# Antibody Fv design against a bacterial FeoA-like protein

The target is a bacterial ferrous iron transporter FeoA-like domain-containing protein.

Target sequence: MSRLATGEHATILSFGGGRAVQNRLASLGFTPGVHVDMAQNYGFGPLIVTVRGTRVALGRGEAAQIMVRPRAE

Starting Fv, numbered sequentially along each chain: VH: QVQLVQSGAEVKKPGASVKVSCKASGYTIAQFLIHWVRQAPGQGLEWMGRIAPLFDRTKYAPRLQDRVTMTRDTSTSTVYMELSSLRSEDTAVYYCARNDAPPSIAYWGQGTTVTVSS VL: DVVMTQSPLSLPVTLGQPASISCKSSQSLLDDEGDNYLHWFQQRPGQSPRRLIYKGSNRDSGVPDRFSGSGSGTDFTLKISRVEAEDVGVYYCMQSVQGTKTFGQGTRLEIK

Predicted starting complex, target first:
Amino acid sequence: MSRLATGEHATILSFGGGRAVQNRLASLGFTPGVHVDMAQNYGFGPLIVTVRGTRVALGRGEAAQIMVRPRAE
Amino acid sequence: QVQLVQSGAEVKKPGASVKVSCKASGYTIAQFLIHWVRQAPGQGLEWMGRIAPLFDRTKYAPRLQDRVTMTRDTSTSTVYMELSSLRSEDTAVYYCARNDAPPSIAYWGQGTTVTVSS
Amino acid sequence: DVVMTQSPLSLPVTLGQPASISCKSSQSLLDDEGDNYLHWFQQRPGQSPRRLIYKGSNRDSGVPDRFSGSGSGTDFTLKISRVEAEDVGVYYCMQSVQGTKTFGQGTRLEIK
């Protein structure tokens, strides 16, 4: 996820972290098969992602644990 | 305001390479995808590929993938498109263009004419 | 690759009259969120292309409201309600539903 440019869309595939990371991200709306839109990625600092219609701020470490497949650009 | 300014016109012989630059201003180049699109004289638009400058992540049109290379220099806010093994059919105007947050190409450079003649 | 087919390829129109341009794709451009990844561009003589419409029907900023996009899936239409002299140029549809982008052949609009 942290490697999506601003304006890219993707589908969540899996998580790179352990069960605790997966449970935390799922509680924020990040589950396999869900669409995400990169709303802001400056290459540094937190990312802003739209998931399930809601903007969520993610740390770059968290975002790096979310594996995605880019879709539309 | 967003601007994409391209390098000047080039004349090349068949078999040579050309490298066109695209300098971005009005935004941080790393944020958005940069596409390259060409247009042969009297013809339509052909998408060549794009680069995500932050990650040096590229996608090329299958027809061109063996001859095209896209690179960036984030310190100068510049992306480059290099096309090798030039043929006369590569004579075209070459555009760089930036994506927007609404998907799709939105902002276009002025174009760079590349003429390939023997 | 997704093939994009425009018709007509040449469109002479009388000033003040409507114009309609068709774009058909070989595959659906509709994503599973209900968005059509089909976009329209205008290229005036001697100029770079300009985006008019994104995602099937959304006018870009600064585009006159006489331009409208419609359609879904595989069949799309660009309409100009009253053609003006400044509308002369070539119009392209483009799909962005996949990683590779493809344009239609273009429709050349002229004032007759």

All structures and binding effects described here are computed, not measured.

## Round 1: heavy-chain A30T

Heavy-chain A30T, in CDR-H1, ranks worse than the starting design. Ala30 has no stable contact with the target, and the threonine variant cannot be placed reliably, so contacts do not explain the result. The starting design remains the parent sequence, on which the next substitution is made.

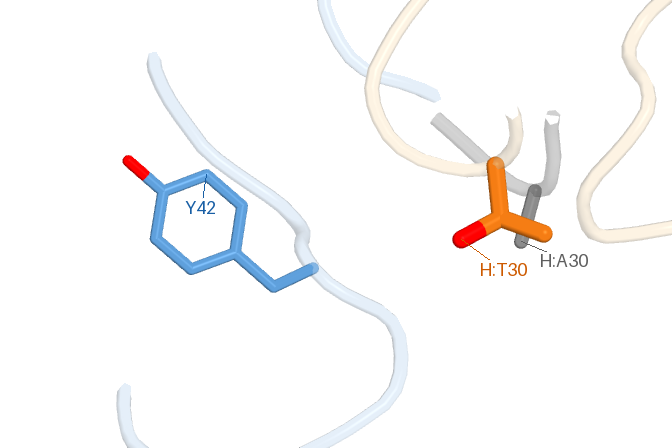
Heavy-chain A30T near target Tyr42, with the old side chain in gray, the new one in orange and target residues in blue. In every panel, a dashed line is a polar contact in that particular model; the text goes by what most predictions agree on, which may be fewer bonds.

## Round 2: heavy-chain Q31L

Heavy-chain Q31L is expected to reduce affinity and is dropped. Gln31 lies against target Tyr42 and shares a backbone hydrogen bond with target Thr6. The leucine variant yields no trustworthy complex, so a need for polarity here is only a tentative inference.

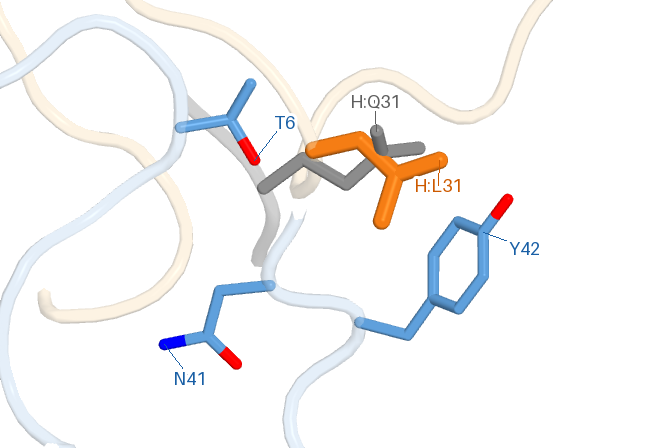
Heavy-chain Q31L with target Thr6, Asn41 and Tyr42.

## Round 3: heavy-chain Q31V + R50Y

Heavy-chain Q31V + R50Y comes out behind in the prediction, and the parent sequence stands. Valine removes the Gln31 amide, while tyrosine cannot reproduce the salt bridge from Arg50 in CDR-H2 to target Glu73. Either could matter, and the variant's binding geometry is uncertain.

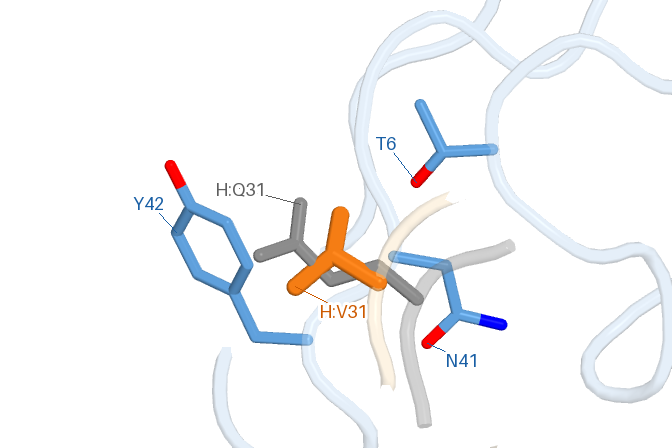
Heavy-chain Q31V with target Thr6, Asn41 and Tyr42.

## Round 4: light-chain Q98E

Light-chain Q98E, in CDR-L3, is a predicted gain and enters the parent sequence. Gln98 has no persistent contact, whereas Glu98 forms a backbone-to-backbone hydrogen bond with target Arg71. Heavy-chain Gln31 also adds a hydrogen bond to target Thr6. The negative charge may draw the loop toward the arginine, although no salt bridge appears.

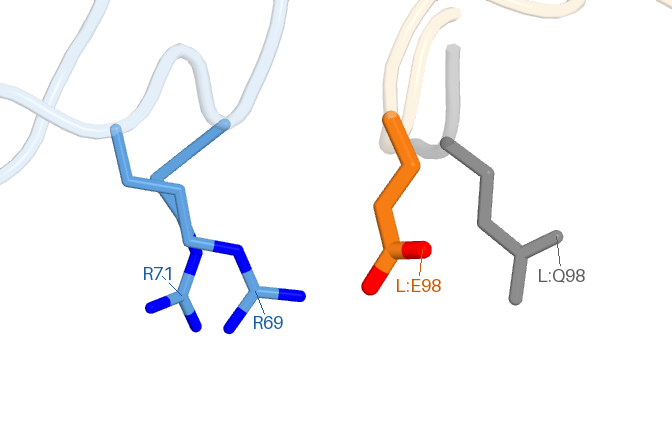
Light-chain Q98E with target Arg69 and Arg71.

## Round 5: heavy-chain A101N

Heavy-chain A101N, in CDR-H3, ranks about level and is not kept. Alanine grazes target Thr6 and Gly7, and asparagine extends that faint contact to Met38 and Ala39. Changes elsewhere may cancel out. Heavy-chain Phe55 gains packing on target Leu4 and light-chain Glu33 a hydrogen bond to target His35, but light-chain Tyr37 loses its packing on target His9 and Glu98 its bond to target Arg71.

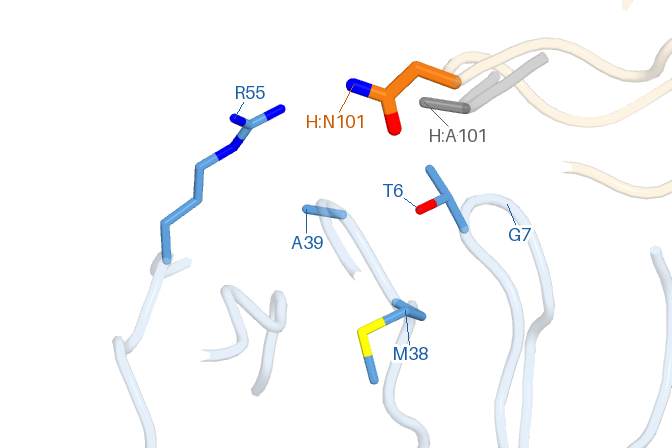
Heavy-chain A101N with target Thr6, Gly7, Met38 and Ala39.

## Round 6: heavy-chain F32L

Heavy-chain F32L, in CDR-H1, is predicted to diminish binding and is discarded. The Phe32 ring rests on target Thr6. Leucine may be a poor replacement for that flat surface, but the modelled complex is too uncertain to tell.

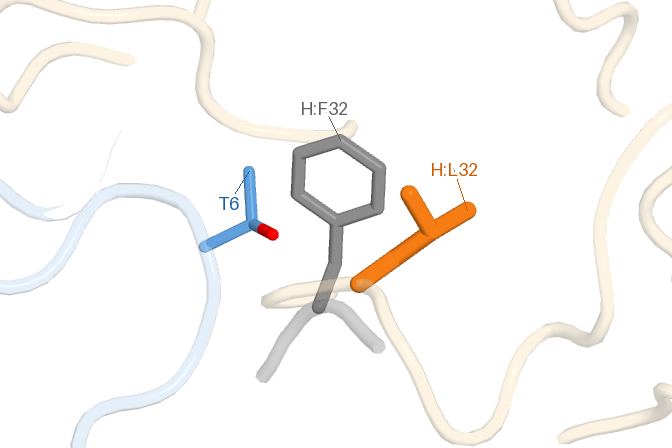
Heavy-chain F32L with target Thr6.

## Round 7: heavy-chain F55D

Heavy-chain F55D, in CDR-H2, is expected to enhance affinity and is carried forward. Phe55 packs against target Arg3 and hydrogen-bonds to it through the backbone. Aspartate keeps the packing and trades that bond for a salt bridge, suggesting that an opposite charge suits this arginine better than a ring. Heavy-chain Leu54 and Ala101 also settle against target Arg3 and Thr6, respectively.

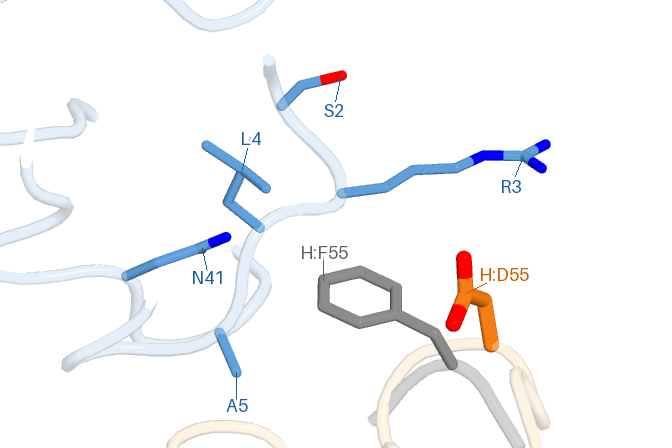
Heavy-chain F55D with target Ser2, Arg3, Leu4 and Ala5.

## Round 8: light-chain G99N

Light-chain G99N, in CDR-L3, ranks worse, so glycine stays. Gly99 has no lasting contact, and asparagine only brushes target Arg71 and Glu73. Neighboring light-chain Glu98 loses both its hydrogen bond and its packing with target Arg71, perhaps because the added side chain reshapes the loop.

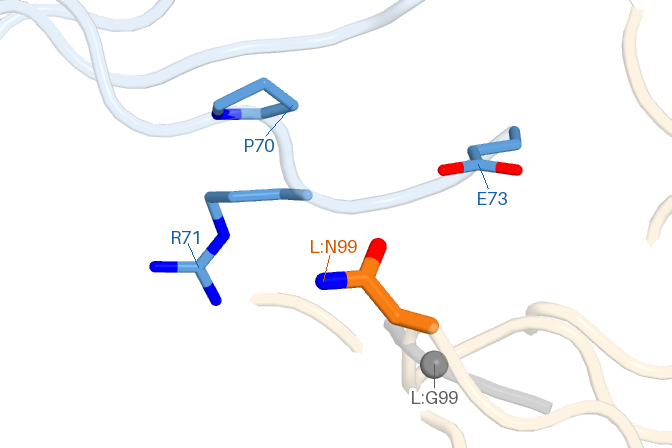
Light-chain G99N with target Pro70, Arg71 and Glu73.

## Round 9: heavy-chain A101N + light-chain E33R

Heavy-chain A101N + light-chain E33R comes out ahead in the prediction, and both join the parent sequence. Asn101 extends alanine's packing on target Thr6 to Gly7. In CDR-L1, Glu33 simply lies against target His35, whereas Arg33 also packs on and hydrogen-bonds to target His9 and forms a salt bridge with target Asp37.

The charge reversal is a plausible driver, since A101N alone is neutral on an earlier parent sequence, but E33R is not tested by itself.

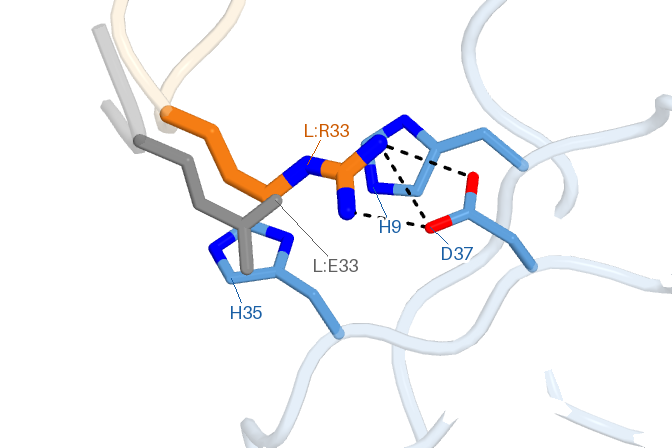
Light-chain E33R with target His9, His35 and Asp37.

## Round 10: heavy-chain Q31E

Heavy-chain Q31E leaves predicted binding essentially unchanged and is not adopted. Glutamate, close to glutamine in shape, preserves the hydrogen bonds to target Thr6 and the packing on Thr6 and Tyr42. Added contact with target Asn41 brings no evident benefit.

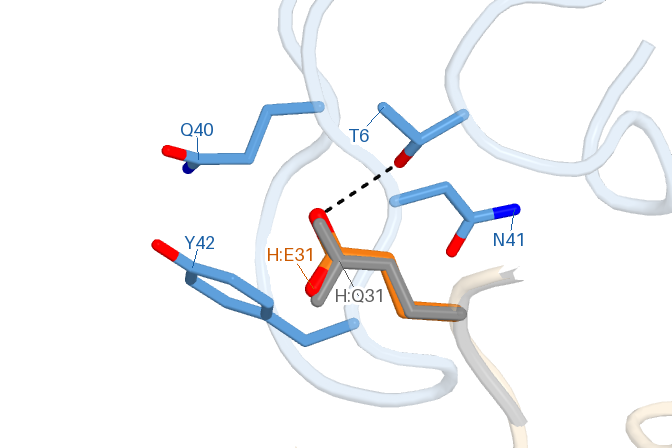
Heavy-chain Q31E with target Thr6, Gln40, Asn41 and Tyr42.

## Round 11: heavy-chain Q31E + light-chain Y37R

Heavy-chain Q31E + light-chain Y37R is predicted to boost binding, and both are retained. Glu31 again adds contact with target Asn41, while Arg37 in CDR-L1 rests on target Ala72 as tyrosine does. Heavy-chain Leu33 loses its packing on target Glu8, and hydrogen bonds disappear from heavy-chain Ser104 to target Glu73 and from light-chain Asp32 to target His35.

Because Q31E alone is neutral on the same parent sequence, the gain points to Y37R or to the pairing. The contacts do not explain it.

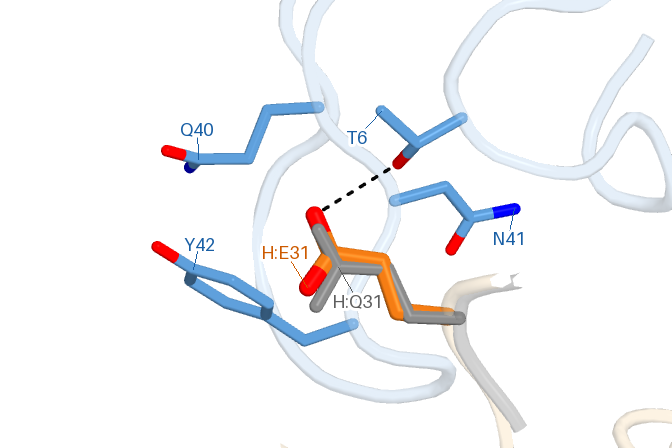
Heavy-chain Q31E beside target Thr6, Gln40, Asn41 and Tyr42.

## Round 12: heavy-chain L54Q + S104N

Heavy-chain L54Q + S104N gives a large predicted loss and is rejected. In CDR-H2, Gln54 still touches target Gly43 but exchanges leucine's packing on target Arg3 for hydrogen bonds to Asn41 and the Ser2 backbone. In CDR-H3, Asn104 bonds to the backbone of target Glu73, which serine only skims. The new bonds may not repay the lost packing and the cost of stripping water from polar groups, though neither substitution is isolated.

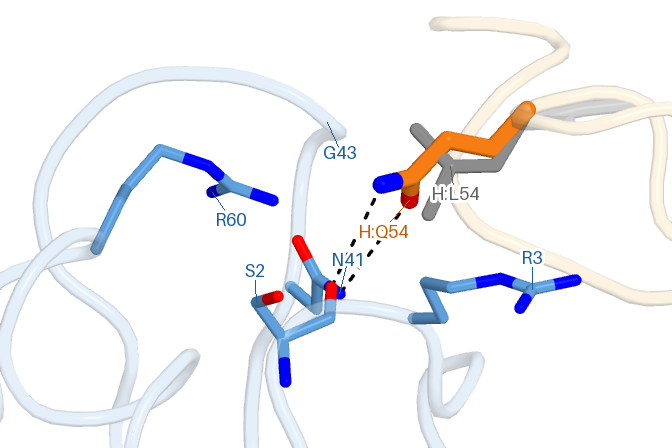
Heavy-chain L54Q with target Ser2, Arg3, Asn41 and Gly43.

## Round 13: heavy-chain E31L

Heavy-chain E31L ranks far worse, and glutamate stays. Leucine keeps the backbone bond to target Thr6 and the contacts with Asn41 and Tyr42, but loses the side-chain hydrogen bond and packing at Thr6. The effect appears to spread to CDR-H2, where heavy-chain Leu54 leaves target Gly43, and heavy-chain Asp55 and Arg57 lose their salt bridge and hydrogen bond to target Arg3.

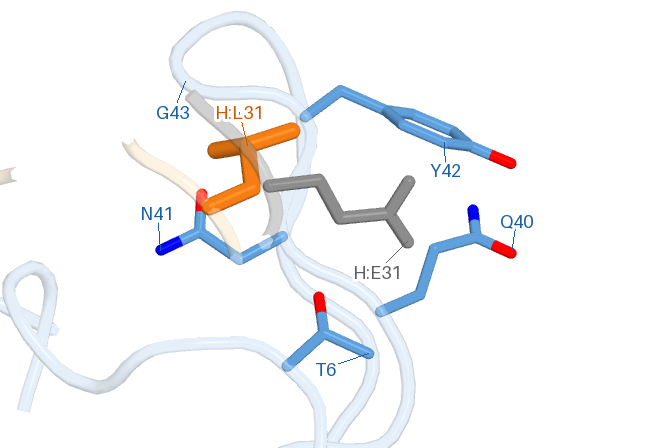
Heavy-chain E31L with target Thr6, Asn41, Tyr42 and Gly43.

## Round 14: light-chain R33E + V97I

Light-chain R33E + V97I is expected to reduce affinity and is set aside. Glu33 still lies against target His9 and His35, but puts a like charge beside target Asp37 in place of the salt bridge. In CDR-L3, Val97 grazes target Arg71, and isoleucine adds only a faint touch on Ala72. Repulsion is the likelier cause, although V97I may contribute.

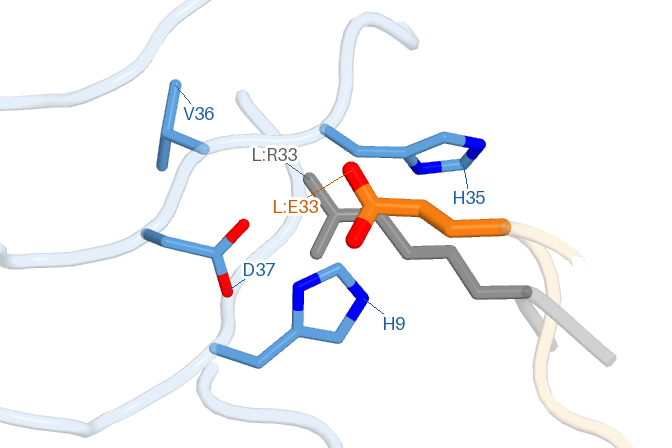
Light-chain R33E with target His9, His35, Val36 and Asp37.

## Round 15: light-chain G99V

With light-chain G99V, the design falls far behind in the prediction, so the parent sequence holds. A marginal contact shifts from target Glu73 to Ala72. Heavy-chain Arg50 loses its salt bridge to target Glu73, and a new hydrogen bond to that residue from heavy-chain Asn99 apparently fails to compensate. As in round 8, the loop may need glycine's small size or flexibility.

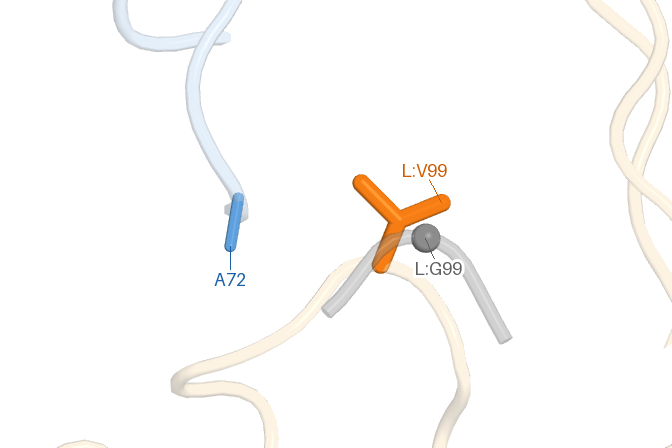
Light-chain G99V with target Ala72.

## Round 16: heavy-chain E31P

Heavy-chain E31P is a predicted loss and is not kept. Proline retains the backbone bond to target Thr6 and contacts Asn41, Tyr42 and Gly43, but its side chain neither bonds to nor packs on Thr6. As with leucine, the salt bridge from heavy-chain Asp55 to target Arg3 disappears, supporting the inference that a polar residue 31 helps seat the neighboring loop.

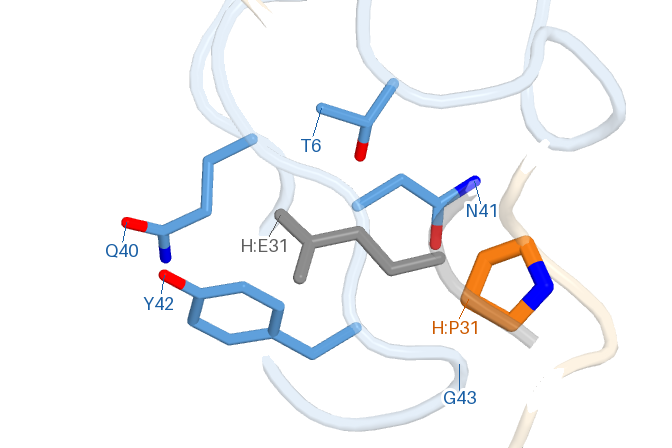
Heavy-chain E31P with target Thr6, Asn41, Tyr42 and Gly43.

## Round 17: heavy-chain P103A + light-chain G99D

Heavy-chain P103A + light-chain G99D is predicted to diminish binding sharply and is discarded. Pro103 in CDR-H3 packs against target Glu73, whereas alanine makes no stable contact. Asp99 brushes target Arg71 and Ala72 instead of Glu73, and heavy-chain Arg50 again loses its salt bridge. Either substitution could disturb the fit around target Glu73.

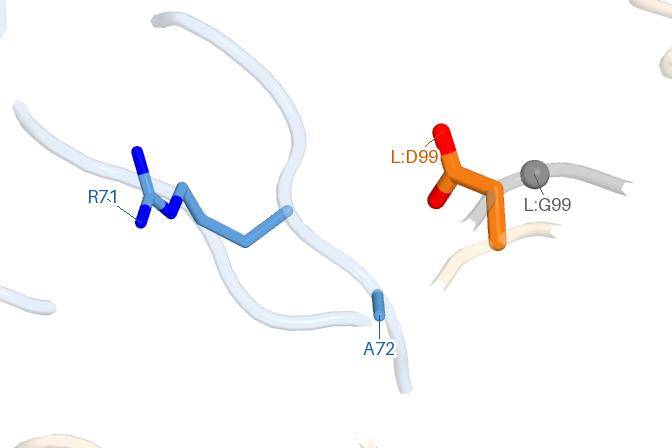
Light-chain G99D with target Arg71 and Ala72.

## Round 18: heavy-chain P103L

Heavy-chain P103L ranks far worse, and proline is retained. Leucine gives up the contact with target Glu73, and light-chain Lys101 loses both its packing and its salt bridge there. Proline's rigid ring may hold CDR-H3 in a shape that lets both chains engage this residue.

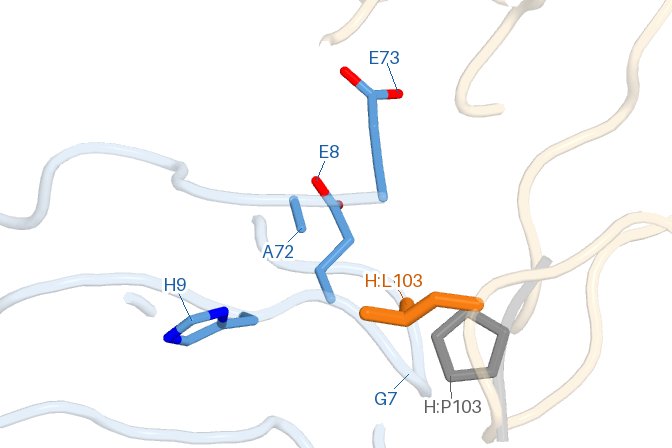
Heavy-chain P103L with target Gly7, Glu8, His9, Ala72 and Glu73.

## Final design

The best design comes from round 11 and ranks far better than the start, with a confidently predicted interface. It carries heavy-chain Q31E + F55D + A101N and light-chain E33R + Y37R + Q98E.

Final sequence: VH: QVQLVQSGAEVKKPGASVKVSCKASGYTIAEFLIHWVRQAPGQGLEWMGRIAPLDDRTKYAPRLQDRVTMTRDTSTSTVYMELSSLRSEDTAVYYCARNDNPPSIAYWGQGTTVTVSS VL: DVVMTQSPLSLPVTLGQPASISCKSSQSLLDDRGDNRLHWFQQRPGQSPRRLIYKGSNRDSGVPDRFSGSGSGTDFTLKISRVEAEDVGVYYCMQSVEGTKTFGQGTRLEIK

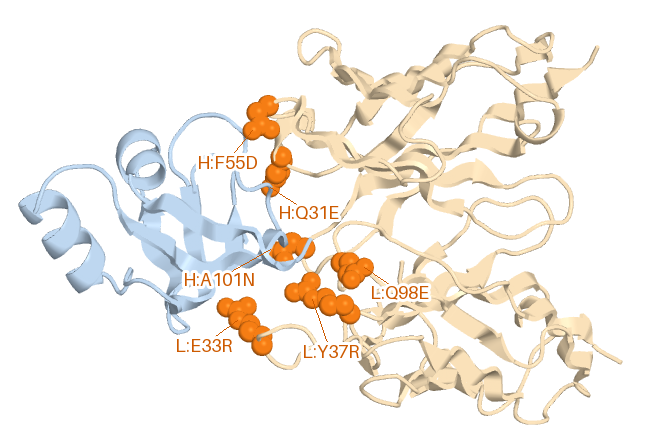
The final complex, with the target in pale blue, the binder in pale orange and side chains that differ from the start as orange spheres.

## What this target wants from a binder

The predictions favor matching charges locally. Heavy-chain Asp55 and Arg57 pair with target Arg3 and Glu8, and light-chain Asp32 and Arg33 with target Arg71 and Asp37. Target Glu73 takes salt bridges from heavy-chain Arg50 and light-chain Lys101, with heavy-chain Leu33 and Pro103 packed against it.

At target Thr6, they favor a hydrogen-bonding glutamine or glutamate at heavy-chain 31 and an aromatic ring at 32, with alanine or asparagine acceptable at 101. Light-chain Glu98 and Arg37 are also favored, though Glu98 has no stable contact in the final model and Arg37 is tested only alongside heavy-chain Glu31.

The predictions argue against nonpolar side chains at heavy-chain 31, an acidic residue facing target Asp37, and replacing heavy-chain Pro103 or light-chain Gly99. They also favor keeping heavy-chain Leu54 and Ser104 over a pair of amides, despite the extra hydrogen bonds those amides make.